The target was the hydrogenase maturation factor HypA from Fibrobacter sp.: MHEHHAVQNLVNQAVEKAESKKVVKVCFGLGELVGFDDESIGLYFDQMKSGTLLEGATLEIKHYLPKLQCKDCSLIFEDPDRKFICPSCSSTSLSLKSGKEFFLESIETE

The starting binder was an antibody Fv: VH: EVQLQESGPSLVKPSQTLSLTCSVTGDSDFSDDLSWIRKFPGNKLEYMGYIFLGDEPYYHPSLKSRISITRDTSKNQHYLQLSSVTTEDTATYYCANGSEEYWGEGTLVTVSA VL: DIVLTQSPATLSVTPGDSVSLSCRASQSISNLLHWYQQKSHESPRLLIKYAKRLVSGIPSRFSGSGSGTDFTLSINSVETEDFGMYFCQQSATLPETFGGGTKLEIK

Residues are numbered sequentially along each chain, not by an antibody scheme. All structures and binding effects here were computed, not measured.

The site centred on the target's N-terminus, Met1 to His5. The heavy chain also covered target Val34 and Phe36 and reached a hydrophobic patch around Phe84 and Leu96. The light chain lay against target Asp37 and the helix carrying Tyr44.

## Mutant 1

Heavy-chain Leu53Gly with light-chain Leu94Ile gave a predicted loss in affinity. Leu53, in CDR-H2, had packed against target Val34, Phe36 and Phe102, and glycine kept none of this. Ile94 still met target His4, so the missing heavy-chain side chain was the likelier cause.

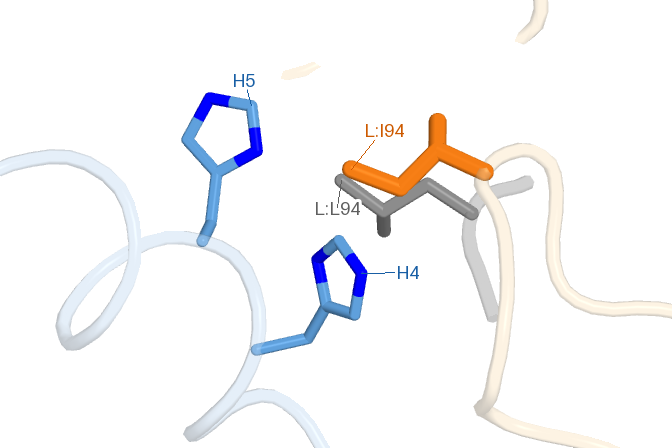
Light-chain Leu94Ile beside target His4 and His5, with the old side chain gray, the new one orange and the target blue. Dashes in these pictures mark polar contacts in a single prediction; the text follows the consensus of the predictions, so the two can differ.

## Mutant 2

Following heavy-chain Leu53Ile and light-chain His34Ile and Arg53Lys, the modelled complex was less stable. Ile53 left the hydrophobic group for target Lys100, and Lys53 lost arginine's salt bridge to target Asp37. Ile34 still covered target Met1.

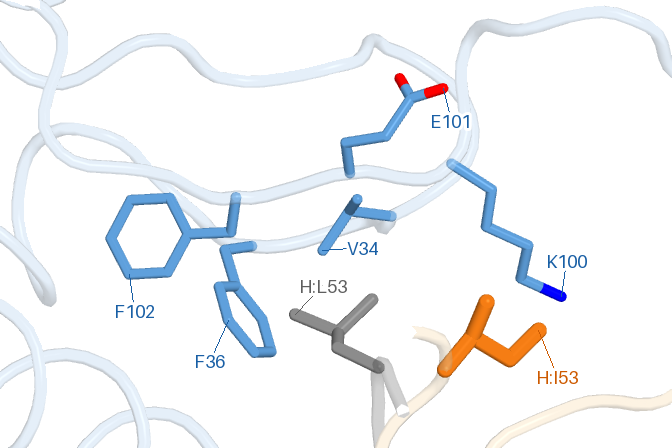
Heavy-chain Leu53Ile with target Val34, Phe36, Lys100 and Phe102.

## Mutant 3

With heavy-chain Leu53Ile and Asp55Leu, binding was expected to decrease relative to the running best. Leu55 traded a hydrogen bond to target Asn9 for packing on Ala6 and Asn9. Ile53 again missed target Val34 and Phe36, suggesting that its β-branched shape fitted poorly.

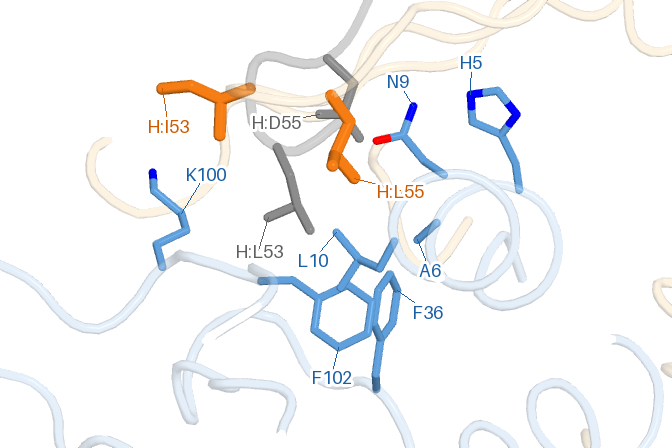
Heavy-chain Asp55Leu and Leu53Ile with target Ala6, Asn9, Phe36 and Lys100.

## Mutant 4

Heavy-chain Phe30Leu, Tyr50Leu and Asp55Glu were evaluated together, and the prediction was unfavorable. Phe30, in CDR-H1, had covered target Leu68, Phe84 and Leu94 to Leu96, whereas leucine lay by Leu33 and Lys100. Leu50 still met target His2 and His5, and Glu55 hydrogen-bonded to His5 and Asn9. Leaving the patch may have contributed.

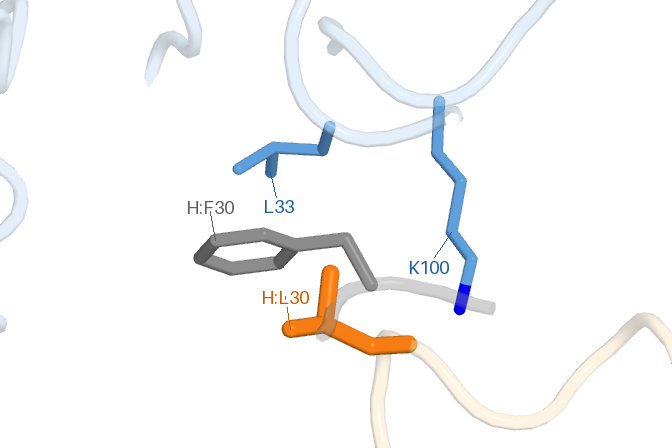
Heavy-chain Phe30Leu with target Leu33 and Lys100, the old binder laid onto the new pose.

## Mutant 5

Once heavy-chain Phe30Ser and Asp33Phe and light-chain Ser91Arg were in the sequence, predicted affinity was far lower. The mutant could not be placed reliably, leaving its contacts unknown. Ser91, in CDR-L3, had sat against target Met1 and Tyr44, where arginine may have lacked room.

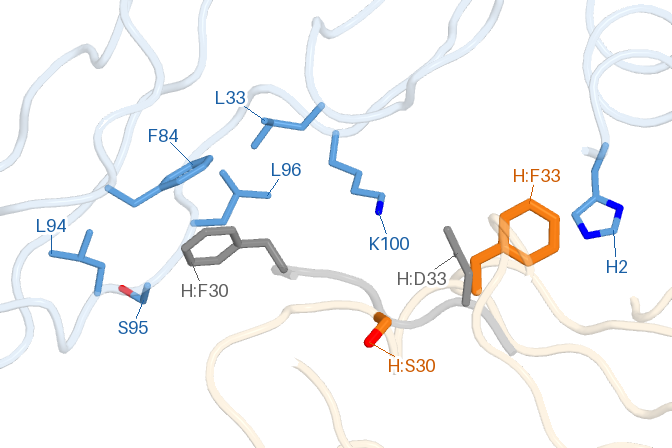
Heavy-chain Phe30Ser and Asp33Phe laid onto the earlier pose, with target His2, Phe84, Leu96 and Lys100.

## Mutant 6

Heavy-chain Phe30Tyr and Asp33Glu with light-chain Ser91Val and Glu96Arg gave a large predicted loss in affinity. No dependable binding mode emerged. Glu96 had hydrogen-bonded to target His2, and reversing its charge near the target's amino terminus was one possible cause.

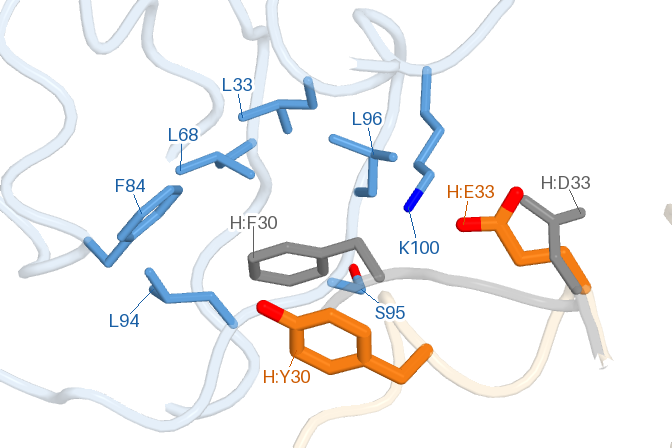
Heavy-chain Phe30Tyr and Asp33Glu laid onto the earlier pose, with target Leu68, Phe84, Leu96 and Lys100.

## Mutant 7

Following heavy-chain Asp33Asn and light-chain Ser91Gly, Ala92Leu and Glu96Pro, the modelled complex was much less stable. Its arrangement was again uncertain. Glycine and proline could have reshaped CDR-L3, which had faced target Met1, His2 and Tyr44. As in the previous two mutants, heavy-chain 33 and light-chain 91 changed together, so their effects could not be separated.

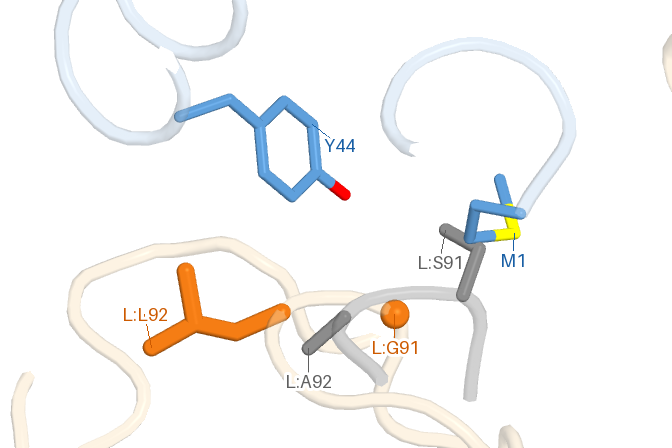
Light-chain Ser91Gly and Ala92Leu with target Met1 and Tyr44.

## Mutant 8

With heavy-chain Glu100Asp and light-chain Asn31Gly and Leu32Tyr, binding was expected to decrease. In CDR-L1, Tyr32 extended leucine's contact with target Tyr44 to Leu43, while Gly31 gave up a faint contact with Glu39 and Ser40. Asp100, in CDR-H3, held the backbone of target Met1 but lost His2. These mixed changes left the cause unclear.

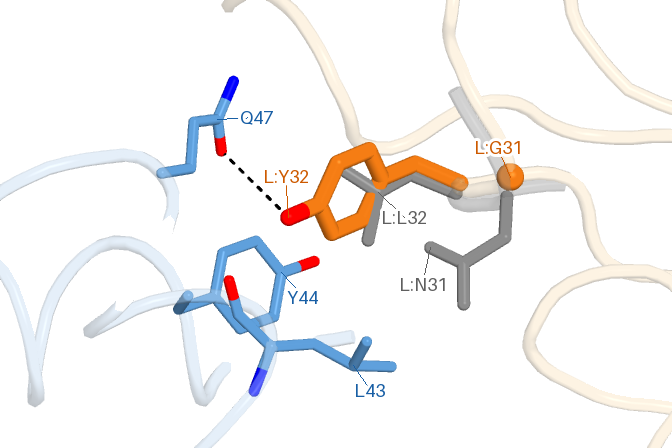
Light-chain Leu32Tyr and Asn31Gly with target Leu43, Tyr44 and Gln47, the old binder laid onto the new pose.

## Mutant 9

For light-chain Leu32Phe, Ala92Ser and Glu96Phe, the prediction was favorable. Phe32 spread across target Leu43, Tyr44 and Gln47, a helical face suited to a broad ring. Ser92 hydrogen-bonded to target Gln47 and, through backbone, to His4. Phe96 exchanged the bond to target His2 for packing on His4. Together these apparently outweighed some lost CDR-H2 contacts, and all three were carried forward.

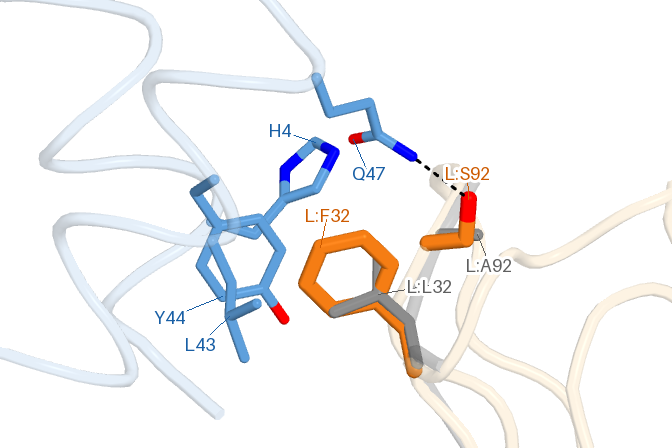
Light-chain Leu32Phe and Ala92Ser with target His4, Leu43, Tyr44 and Gln47, the old binder laid onto the new pose.

## Mutant 10

Once heavy-chain Phe30Val and Leu53Trp and light-chain Arg53Lys were in the sequence, predicted affinity was about unchanged. Val30 left the target's Phe84 patch, and Trp53 only grazed Lys100 and Phe102. Lys53 kept the salt bridges that arginine now made to target Asp37 and Glu39. New contacts with target Met1 and His5 may have compensated, and Phe30 seemed dispensable in this setting. The running best was retained.

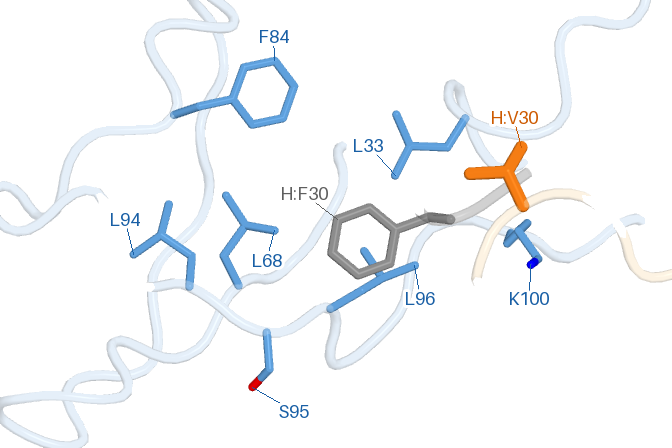
Heavy-chain Phe30Val with target Leu68, Phe84, Leu94 and Leu96.

## Mutant 11

Heavy-chain Leu53Phe with light-chain Phe32Leu and Phe96Pro gave a large predicted loss in affinity. Phe53 kept target Val34 and Lys100 and added Glu101. Leu32, however, reached only target Tyr44, and Pro96 let go of His4. Removing the two light-chain rings was the likelier explanation.

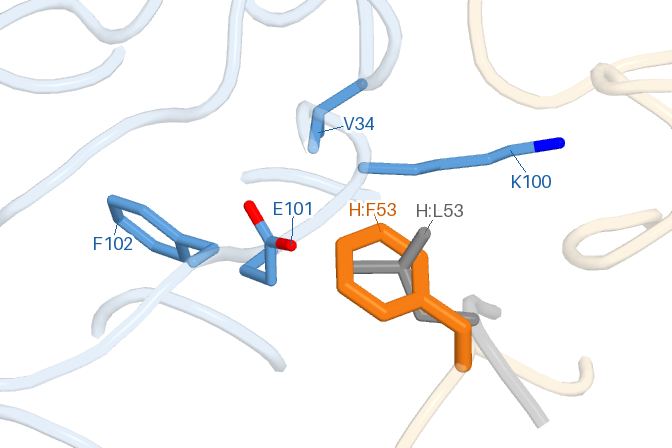
Heavy-chain Leu53Phe with target Val34, Lys100 and Glu101.

## Mutant 12

Following heavy-chain Phe52Pro and Gly98Arg and light-chain Tyr50Lys and Ser92Arg, the modelled complex was much less stable. No trustworthy placement was found. Phe52 had covered target Ala6, Val34 and Phe36, and Tyr50 had covered Ser40, Leu43 and Tyr44. Losing both rings while adding three long cationic side chains plausibly spoiled the fit.

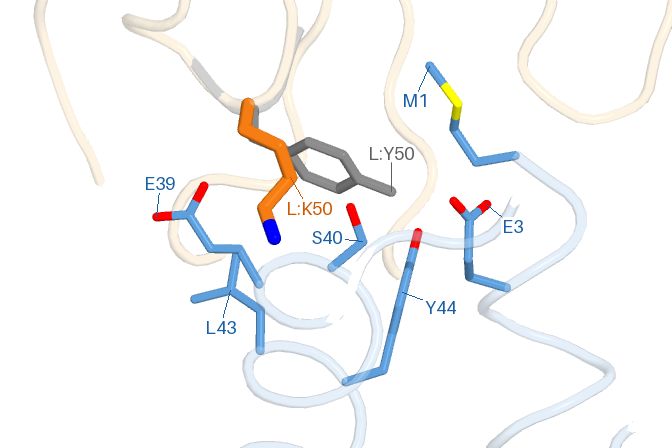
Light-chain Tyr50Lys laid onto the earlier pose, with target Ser40, Leu43 and Tyr44.

## Mutant 13

With heavy-chain Ser31Pro and Ser99Ala and light-chain Ser91Ala, binding was expected to decrease. Ala91 kept the backbone bond to target Tyr44 but lost the hydroxyl's bond and the contact with Met1. Beside Pro31, heavy-chain Phe30 slipped from target Leu68 and Lys100. Ala99's new contact with target His2 apparently did not compensate.

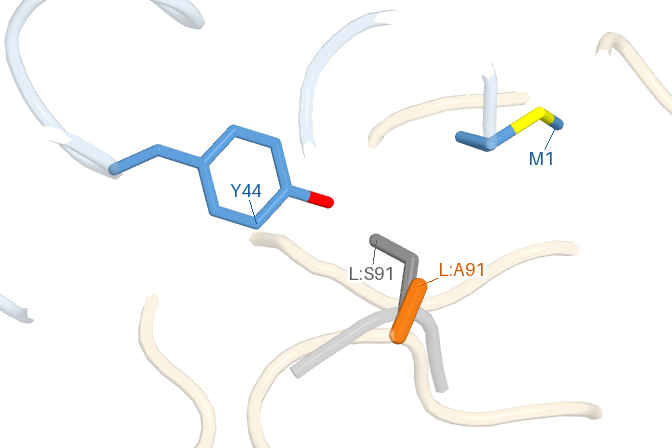
Light-chain Ser91Ala with target Met1 and Tyr44.

## Mutant 14

For heavy-chain Asp29Phe and Phe52Tyr, the prediction was favorable. Asp29 had made no lasting contact, whereas Phe29 laid a nonpolar ring on target Phe84 and Leu96 and made a backbone bond to Lys100. Tyr52 kept target Ala6 and Phe36 and exchanged Val34 for His2 and His5. Either could have driven the gain, and both joined the running best.

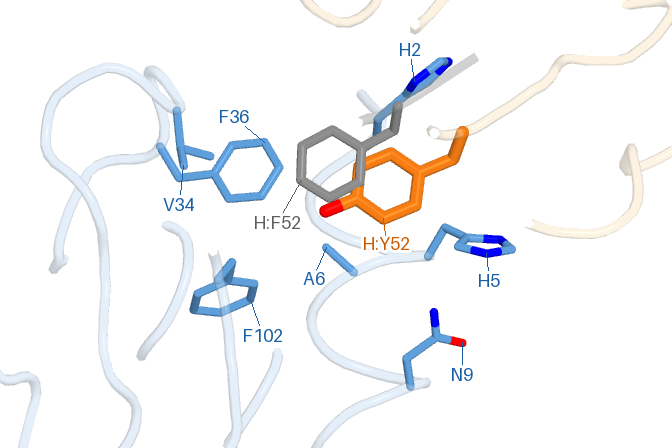
Heavy-chain Phe52Tyr with target His2, His5, Ala6 and Phe36.

## Mutant 15

Once heavy-chain Leu34Gln and Glu100Val and light-chain Lys49Tyr and Ser92Asn were in the sequence, predicted affinity was far lower. Asn92 preserved serine's bonds, while Gln34 and Tyr49 lost only marginal contacts. Val100 touched target Met1 but could not hydrogen-bond to its backbone as glutamate had. Heavy-chain Ser35 and Tyr52 also lost target His2, suggesting a loosened hold on the N-terminus.

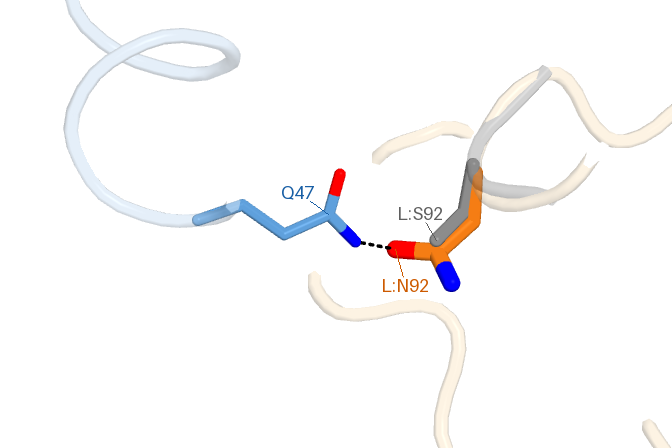
Light-chain Ser92Asn with target Gln47.

## Mutant 16

Heavy-chain Ser35His, Asp55Tyr and Glu100Leu with light-chain Leu94Asn gave a predicted loss in affinity. His35 lost serine's bond to target His2, Tyr55 lost aspartate's bonds to His5 and Asn9, and Asn94 merely brushed His4. Leu100, like valine, swapped the bond to target Met1 for packing. Several losses along the N-terminal segment probably added up.

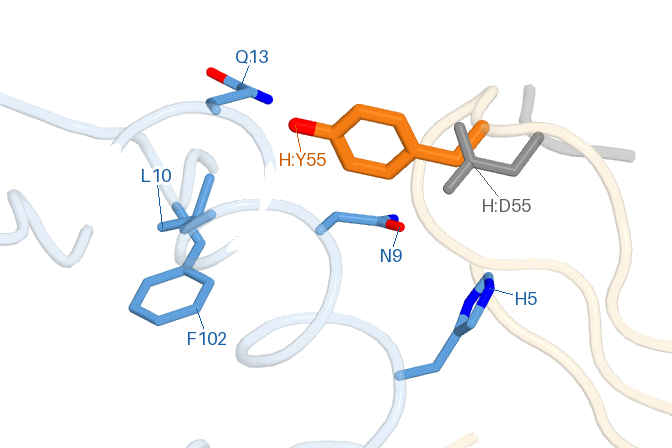
Heavy-chain Asp55Tyr with target His5, Asn9, Leu10, Gln13 and Phe102.

## Mutant 17

Following heavy-chain Gly54Asn, Ser99Thr and Glu100Asp and light-chain Asn31Leu, the modelled complex was more stable. Thr99 reached target Phe36, perhaps through its extra methyl group, and Asp100 preserved the bond to Met1. Asn54 stayed clear of the target, and Leu31 only skimmed Leu43. The contacts explained the gain only partly, and all four replacements were kept.

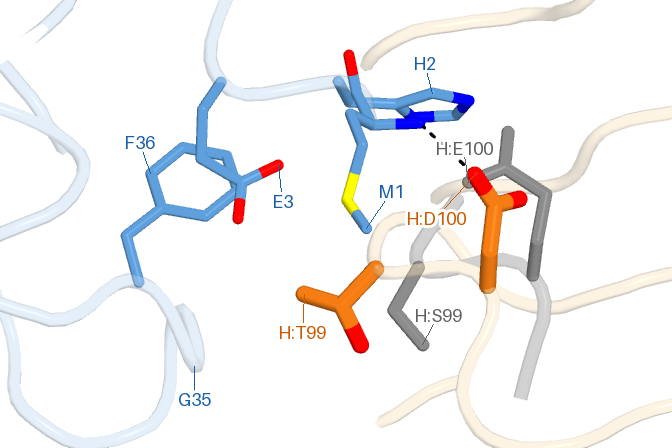
Heavy-chain Ser99Thr and Glu100Asp with target Met1, His2 and Phe36.

## Mutant 18

With heavy-chain Leu34Trp and Asp55Gly and light-chain Tyr50Met, binding was expected to increase. Trp34, like leucine, hardly met target His2, and Met50 covered Ser40, Leu43 and Tyr44 as tyrosine had. Gly55 gave up the bonds to target His5 and Asn9, but heavy-chain Leu53 regained Val34 and Phe36, and Ser31 reached Val34. The benefit may therefore have come indirectly, from loops settling differently. All three were kept.

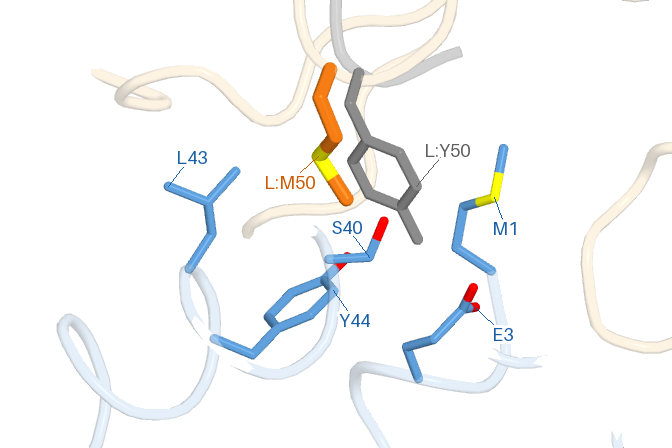
Light-chain Tyr50Met with target Ser40, Leu43 and Tyr44.

## The resulting design

Mutant 18 was the best overall, combining the replacements of mutants 9, 14, 17 and 18. Its interface was modelled with confidence, and it was predicted to bind far better than the start.

Its sequence was: VH: EVQLQESGPSLVKPSQTLSLTCSVTGDSFFSDDWSWIRKFPGNKLEYMGYIYLNGEPYYHPSLKSRISITRDTSKNQHYLQLSSVTTEDTATYYCANGTDEYWGEGTLVTVSA VL: DIVLTQSPATLSVTPGDSVSLSCRASQSISLFLHWYQQKSHESPRLLIKMAKRLVSGIPSRFSGSGSGTDFTLSINSVETEDFGMYFCQQSSTLPFTFGGGTKLEIK

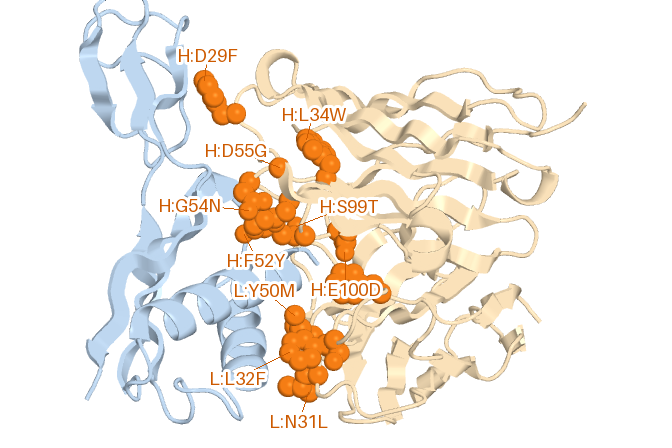
The final complex, target pale blue and binder pale orange, with side chains that differ from the start as orange spheres.

## What this target wants

Since replacements always came in groups, these preferences are inferences. At the target's N-terminus, the predictions favored polar partners: an acid at heavy-chain 100 for the Met1 backbone, and heavy-chain Ser35 for His2. Around them they favored rings, with heavy-chain Tyr50 and Tyr52 against target His2 and His5, and light-chain Phe96 against His4.

On the target's Leu43 to Gln47 face, they favored light-chain Phe32, methionine or tyrosine at 50, and the small, hydrogen-bonding Ser91 and Ser92. Cationic light-chain 49 and 53 matched target Glu3, Asp37 and Glu39. Across the site, heavy-chain Phe29 suited the target's Phe84 patch, while heavy-chain Leu53 and Thr99 suited Phe36.

The predictions argued against aliphatic side chains at heavy-chain 100, glycine or isoleucine at heavy-chain 53, and replacing light-chain Ser91. Every mutant that put proline or arginine into a binding loop was also predicted to bind less well.